Interviewer: The starting design is a nanobody against the eukaryotic large ribosomal subunit protein eL38.

The target sequence is: MPKQIQEIKDFLLTARRADAKSVKIKKNKDNVKFKVRCSRYLYTLVINDNEKADKLRQSLPPGLQVKDLKKSD

The nanobody sequence is: EVQLVESGGGLVQAGGSLRLSCAASGFIISKYALDWYRQAPGKQRVVVASIYPDDDPNYSNSVKGRFTISRDNAKNTVYLQMNSLKPEDTAVYYCAAFYVEDSPLDIIQYWGQGTQVTVSS

Predicted starting complex, target first:
Amino acid sequence: MPKQIQEIKDFLLTARRADAKSVKIKKNKDNVKFKVRCSRYLYTLVINDNEKADKLRQSLPPGLQVKDLKKSD
Amino acid sequence: EVQLVESGGGLVQAGGSLRLSCAASGFIISKYALDWYRQAPGKQRVVVASIYPDDDPNYSNSVKGRFTISRDNAKNTVYLQMNSLKPEDTAVYYCAAFYVEDSPLDIIQYWGQGTQVTVSS
């Protein structure tokens, strides 16, 4: 069951969980989507601000698989 | 000025126990997410245990049931009790502290320098 996270703080805390497995990042025309896969759930955060999206990407914990997906039109 | 200092590492036989400590100075740990990471030779640093201010501890599957993270806010210290140690647990163990402000976005992260744990068969 996918879950949407509203705040960057909550997403970063989720991505630091010991059961977090991977993060997928997709840049779209008007936003950037971050999805973290944990043992039970897929968590999604949508960011409209590229500067905040860049800060979030730089703050992802080490050892977490990060995959950048191609921008879609 | 800001420091995280790990201690308690060493050489131990398989099946043994160690207790790691991480003393913080220059900040107060009570508001921070606290983590233990480890890095085995030739591998990436990975989280093994986390304790957040408002949440129960969380563990990787590889250490669940064997490791226990705890914090003592009065001593400004976080601990990792490691039981039933295996050779696969051999690594440098790092303490980390993490805090996020939301408006404006400010991401604060501190790392210790690490303590070596070696588990012989």

Numbering each chain sequentially, without an antibody scheme, how does the nanobody sit?

Designer: Its CDR3 lays F98, V100, L105 and I107 against target helix residues including I8, K9, L12, L13 and K55. CDR2 meets the target's R17 to D19 loop, framework residues Y37 and W111 rest on target P62, and D35 in CDR1 forms a salt bridge with target R16. All these structures and the outcomes we discuss are computed, and only experiments could confirm them.

Interviewer: What does A96P do in the binder's CDR3?

Designer: A96 only grazes target R16. The swap is predicted to be deleterious, and the mutant has no reliable placement on the target. Proline may distort the backbone at the base of the loop.

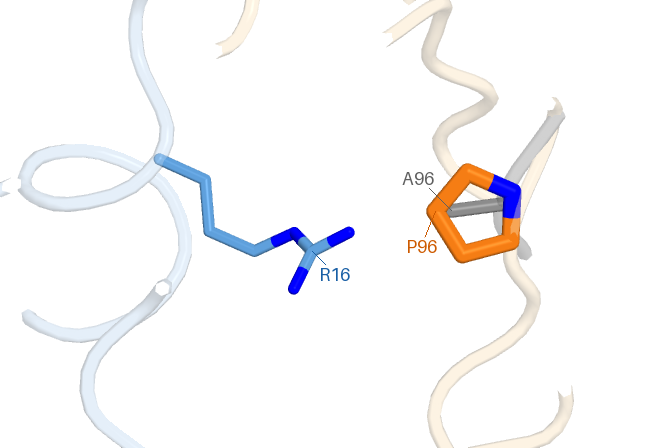
A96P laid onto the earlier pose near target R16, with the old side chain gray, the new one orange and the target blue. Each close-up shows one of several predicted models, with close polar atoms joined by dashes; the discussion ignores those that don't recur across predictions.

Interviewer: And N58H, in CDR2?

Designer: N58 lies against target R17 and hydrogen-bonds to the backbone of A18 and D19. The mutant scores above the start and becomes the reference, the design that further swaps build on. H58 rests against R17 and D19, while binder S50 and Y52 gain hydrogen bonds to the target backbone at A18 and R17, respectively. The ring may seat CDR2 more snugly.

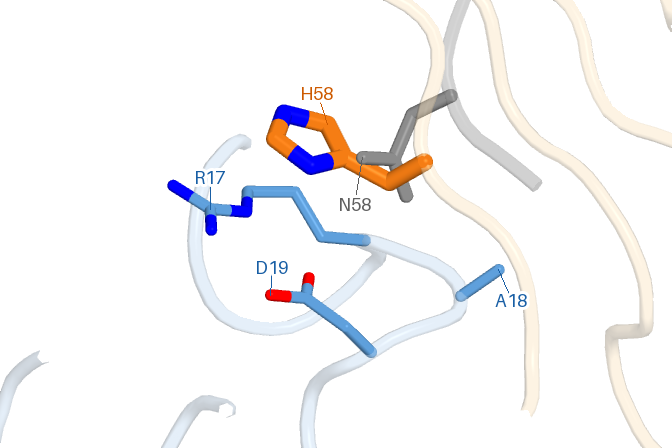
N58H beside target R17, A18 and D19.

Interviewer: What about D54N in the same loop?

Designer: D54 has no lasting contact with the target. The swap is predicted to be neutral. Asparagine makes none either, which probably explains why removing the charge matters little.

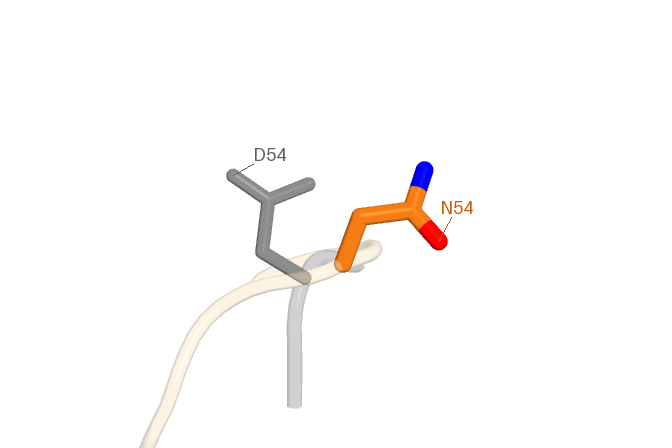
D54N, with no target residue close enough to draw.

Interviewer: How does L105E fare in CDR3?

Designer: L105 touches target I8 and K55, and its backbone hydrogen-bonds to K55. Glutamate is computed to be unfavorable. It touches only K55, although binder P104 picks up I8, K55 and L56. A charged group likely suits the nonpolar I8 less well than leucine does.

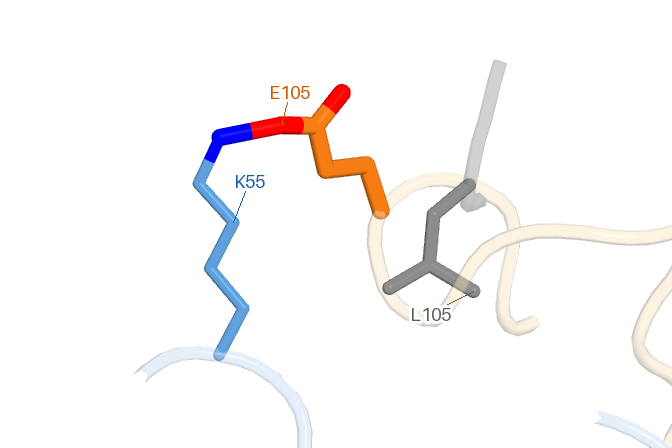
L105E near target K55, with the old binder laid onto the new pose.

Interviewer: Suppose CDR2 takes H58E?

Designer: H58 sits against target R17 and D19. This mutant scores below the reference. Its glutamate lands near the negative charge of D19, so repulsion is the likely cost.

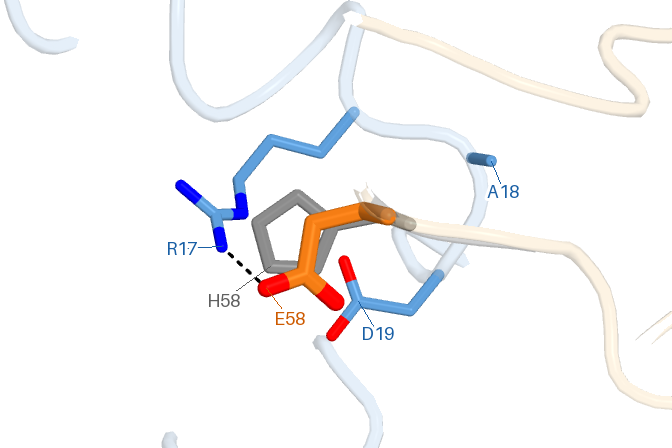
H58E with target R17, A18 and D19.

Interviewer: What happens with F98D in CDR3?

Designer: F98 nestles against target L12, L13 and R16. The swap is predicted to destabilize the complex severely, and no dependable binding arrangement emerges. A short, charged side chain presumably cannot replace a ring covering two leucines.

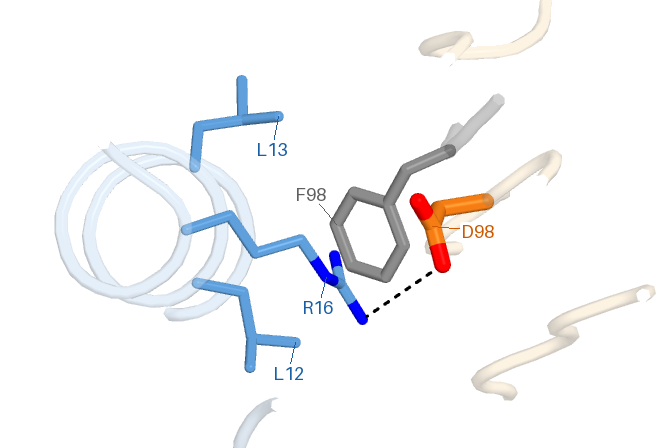
F98D with target L12, L13 and R16.

Interviewer: And A96L, at the base of that loop?

Designer: The alanine is just within reach of target R16. Leucine is computed to be unfavorable. It still only brushes R16, while binder Y52 shifts a hydrogen bond from the backbone of target R17 to that of T14. Together with proline, this suggests that a small, ordinary residue fits best.

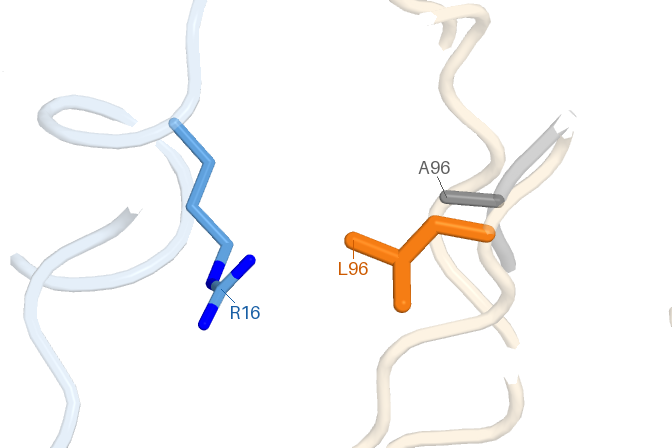
A96L near target R16.

Interviewer: What does D35E do in CDR1?

Designer: D35 holds the salt bridge to target R16. The mutant scores about level with the reference, so aspartate stays. Glutamate keeps the bridge, suggesting that the charge matters more than the exact length.

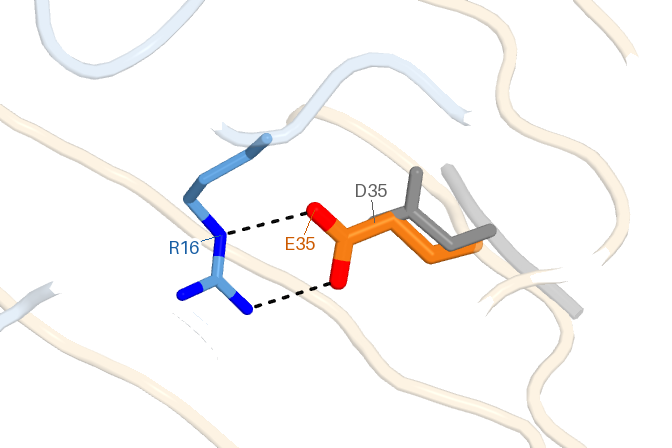
D35E beside target R16.

Interviewer: How about D102G in CDR3?

Designer: D102 leans on target K9, close to the like charge of E7. The swap is predicted to be neutral and is not kept. Glycine hardly reaches K9, so lost packing may offset relief from repulsion.

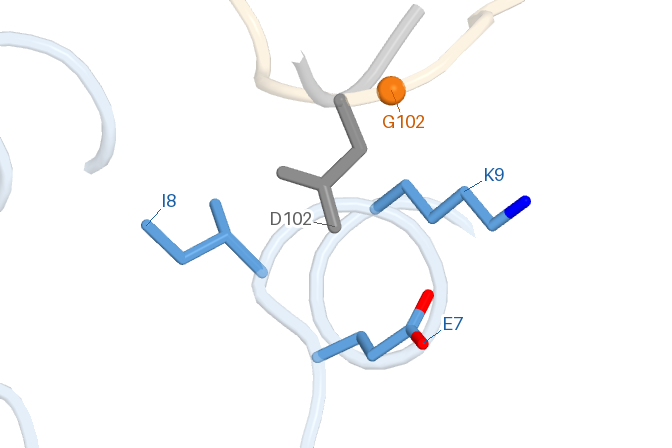
D102G with target E7, I8 and K9.

Interviewer: And D106Y, further along?

Designer: D106 makes no persistent target contact. Tyrosine is predicted to be beneficial, and this mutant becomes the reference. Y106 makes none either, but binder V100 gains target L13, and binder D102 hydrogen-bonds to the backbone of target K9. The effect may be indirect, through the shape of CDR3.

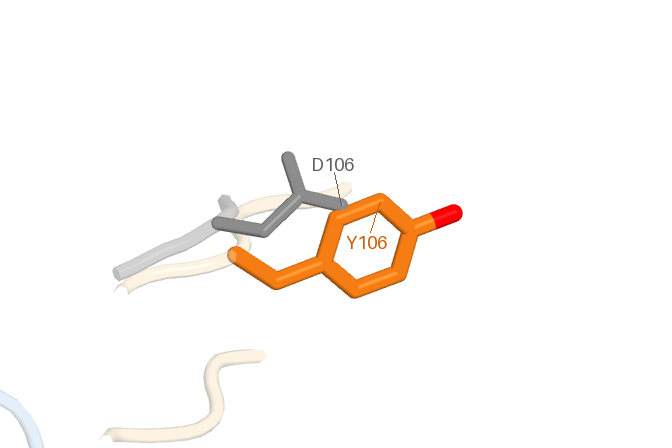
D106Y, with no target residue near enough to show.

Interviewer: What about its neighbor, with I107E?

Designer: In the current reference, I107 rests on target L12. The mutant scores far below it. Glutamate forms a salt bridge with target R16, but the L12 contact goes, and binder Y52 loses its hold on R16. The new charge pair apparently cannot repay those losses.

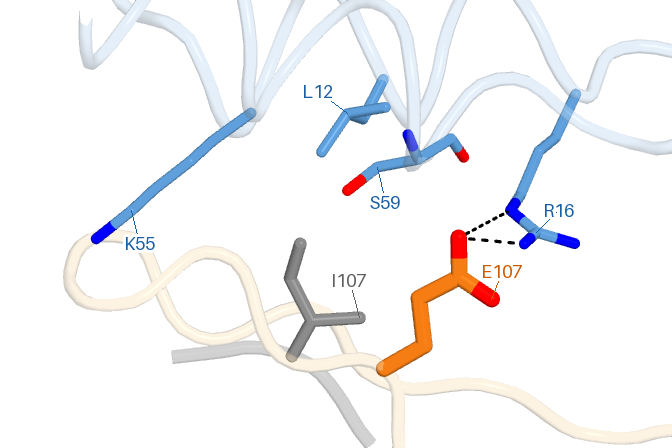
I107E among target L12, R16, K55 and S59.

Interviewer: How does D54N behave with Y106 present?

Designer: D54 still has no steady partner on the target. Again the swap is computed to make no appreciable difference. N54 finds no partner either, and aspartate stays.

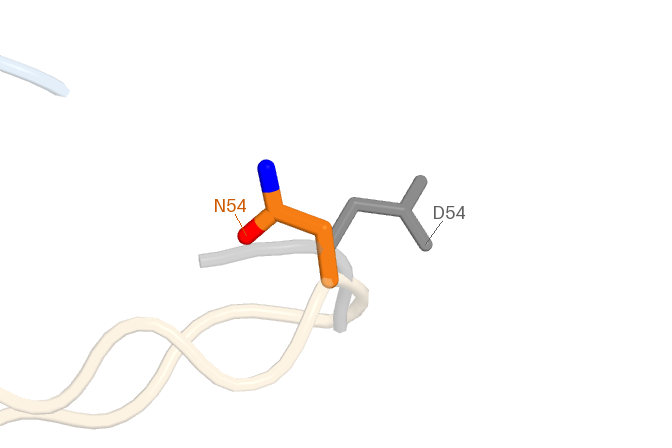
D54N in the Y106 background, with no target residue in drawing range.

Interviewer: What does L105Y give in CDR3?

Designer: L105 still touches target I8 and K55, with its backbone bonded to K55. Tyrosine is predicted to be deleterious. It touches both residues and hydrogen-bonds to target S59, but the bond to K55 disappears. Glutamate loses that bond too, so leucine may position the backbone better than either.

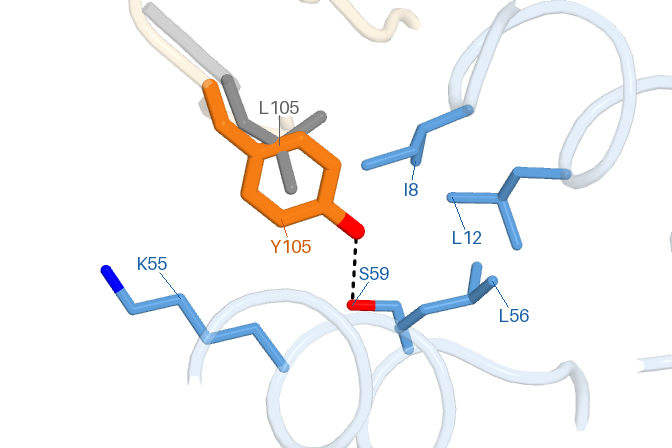
L105Y among target I8, L12, K55, L56 and S59.

Interviewer: And Q109R, also in CDR3?

Designer: Q109 hydrogen-bonds to target R16. Arginine is predicted to stabilize the complex and joins the reference. It bonds to the backbone of target S59 and lies against P61. Binder A33 and D35 now press on R16, while Y52 lets go of it. The longer side chain seems to anchor another patch as the contacts around R16 rearrange.

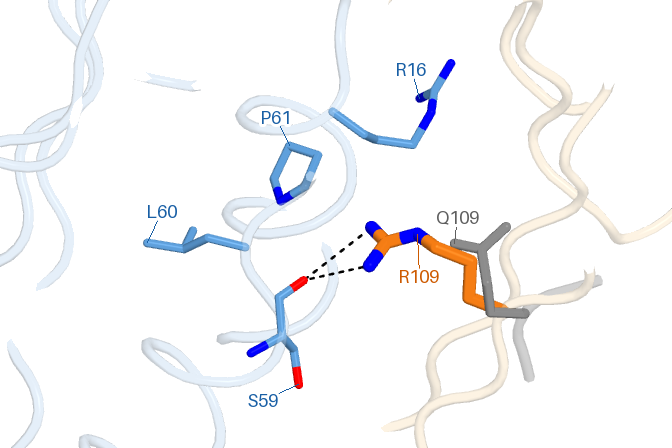
Q109R with target R16, S59, L60 and P61.

Interviewer: What follows from I51D in CDR2?

Designer: I51 makes a backbone hydrogen bond to target R16. The swap is computed to be strongly unfavorable. D51 has no stable target contact, and binder A33 and D35 lose their packing against R16, though Y52 regains it. Isoleucine here probably supports the nanobody's core, where a charge would be disruptive.

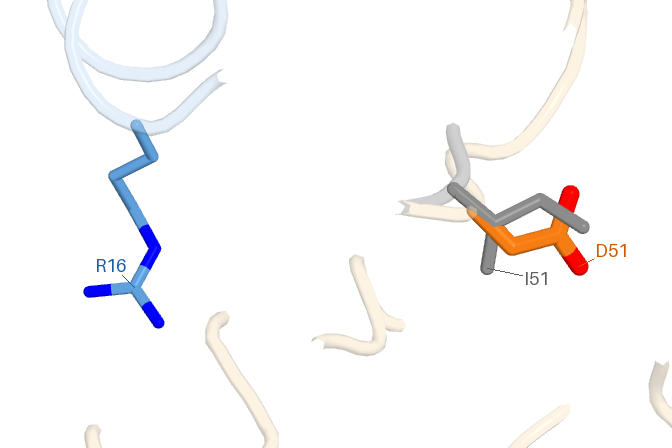
I51D near target R16.

Interviewer: How does D35T fare in CDR1?

Designer: D35 both presses on target R16 and pairs with its charge. Threonine scores far below the reference, leaving the binding geometry uncertain. Since glutamate is tolerated, the missing negative charge is the likely cause.

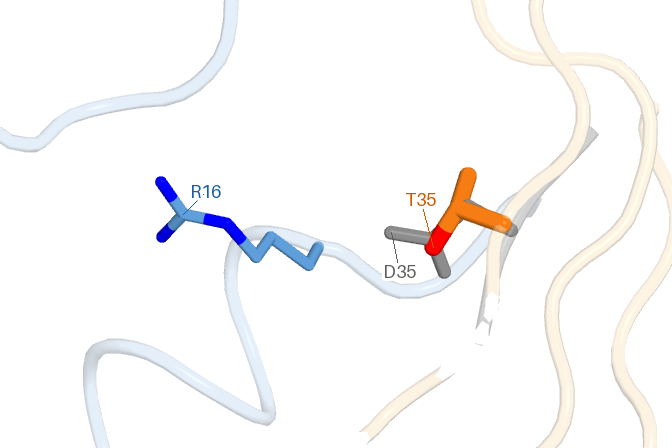
D35T beside target R16.

Interviewer: And F98Q in CDR3?

Designer: F98 still covers target L12, L13 and R16. Glutamine is predicted to be highly deleterious, with no trustworthy placement. It is uncharged yet suffers as aspartate does, which points to the loss of the large nonpolar ring.

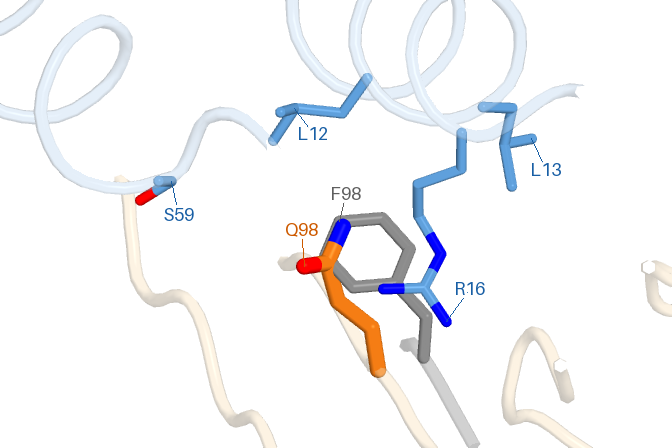
F98Q with target L12, L13, R16 and S59.

Interviewer: Which design comes out best overall?

Designer: The one carrying N58H, D106Y and Q109R. It scores far above the start, and its interface is predicted with confidence.

Its sequence is: EVQLVESGGGLVQAGGSLRLSCAASGFIISKYALDWYRQAPGKQRVVVASIYPDDDPHYSNSVKGRFTISRDNAKNTVYLQMNSLKPEDTAVYYCAAFYVEDSPLYIIRYWGQGTQVTVSS

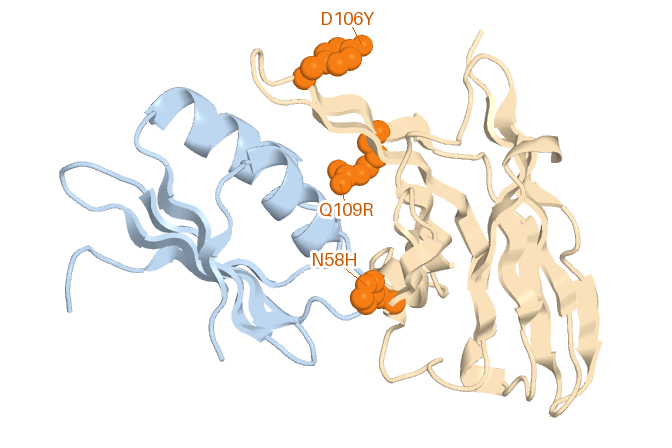
The whole final complex, with the target pale blue, the binder pale orange and the side chains changed by N58H, D106Y and Q109R as orange spheres.

Interviewer: So what does this target want from a binder?

Designer: The predictions favor an acidic side chain at binder position 35 to pair with target R16, and nonpolar cover for the target helices from F98, L105 and I107. Around that center, they favor histidine at 58 against target R17 and D19, and arginine at 109 reaching target S59 and P61. Binder I51, A96 and Y106 seem to help by shaping the nanobody itself, while positions 54 and 102 tolerate the swaps tried.

They argue against removing the charge at binder position 35, putting polar side chains in place of F98, and placing acids at 51, 58, 105 or 107. Tyrosine at 105 and proline or leucine at 96 are also disfavored. A new salt bridge or hydrogen bond need not improve predicted binding when it displaces a contact that already fits.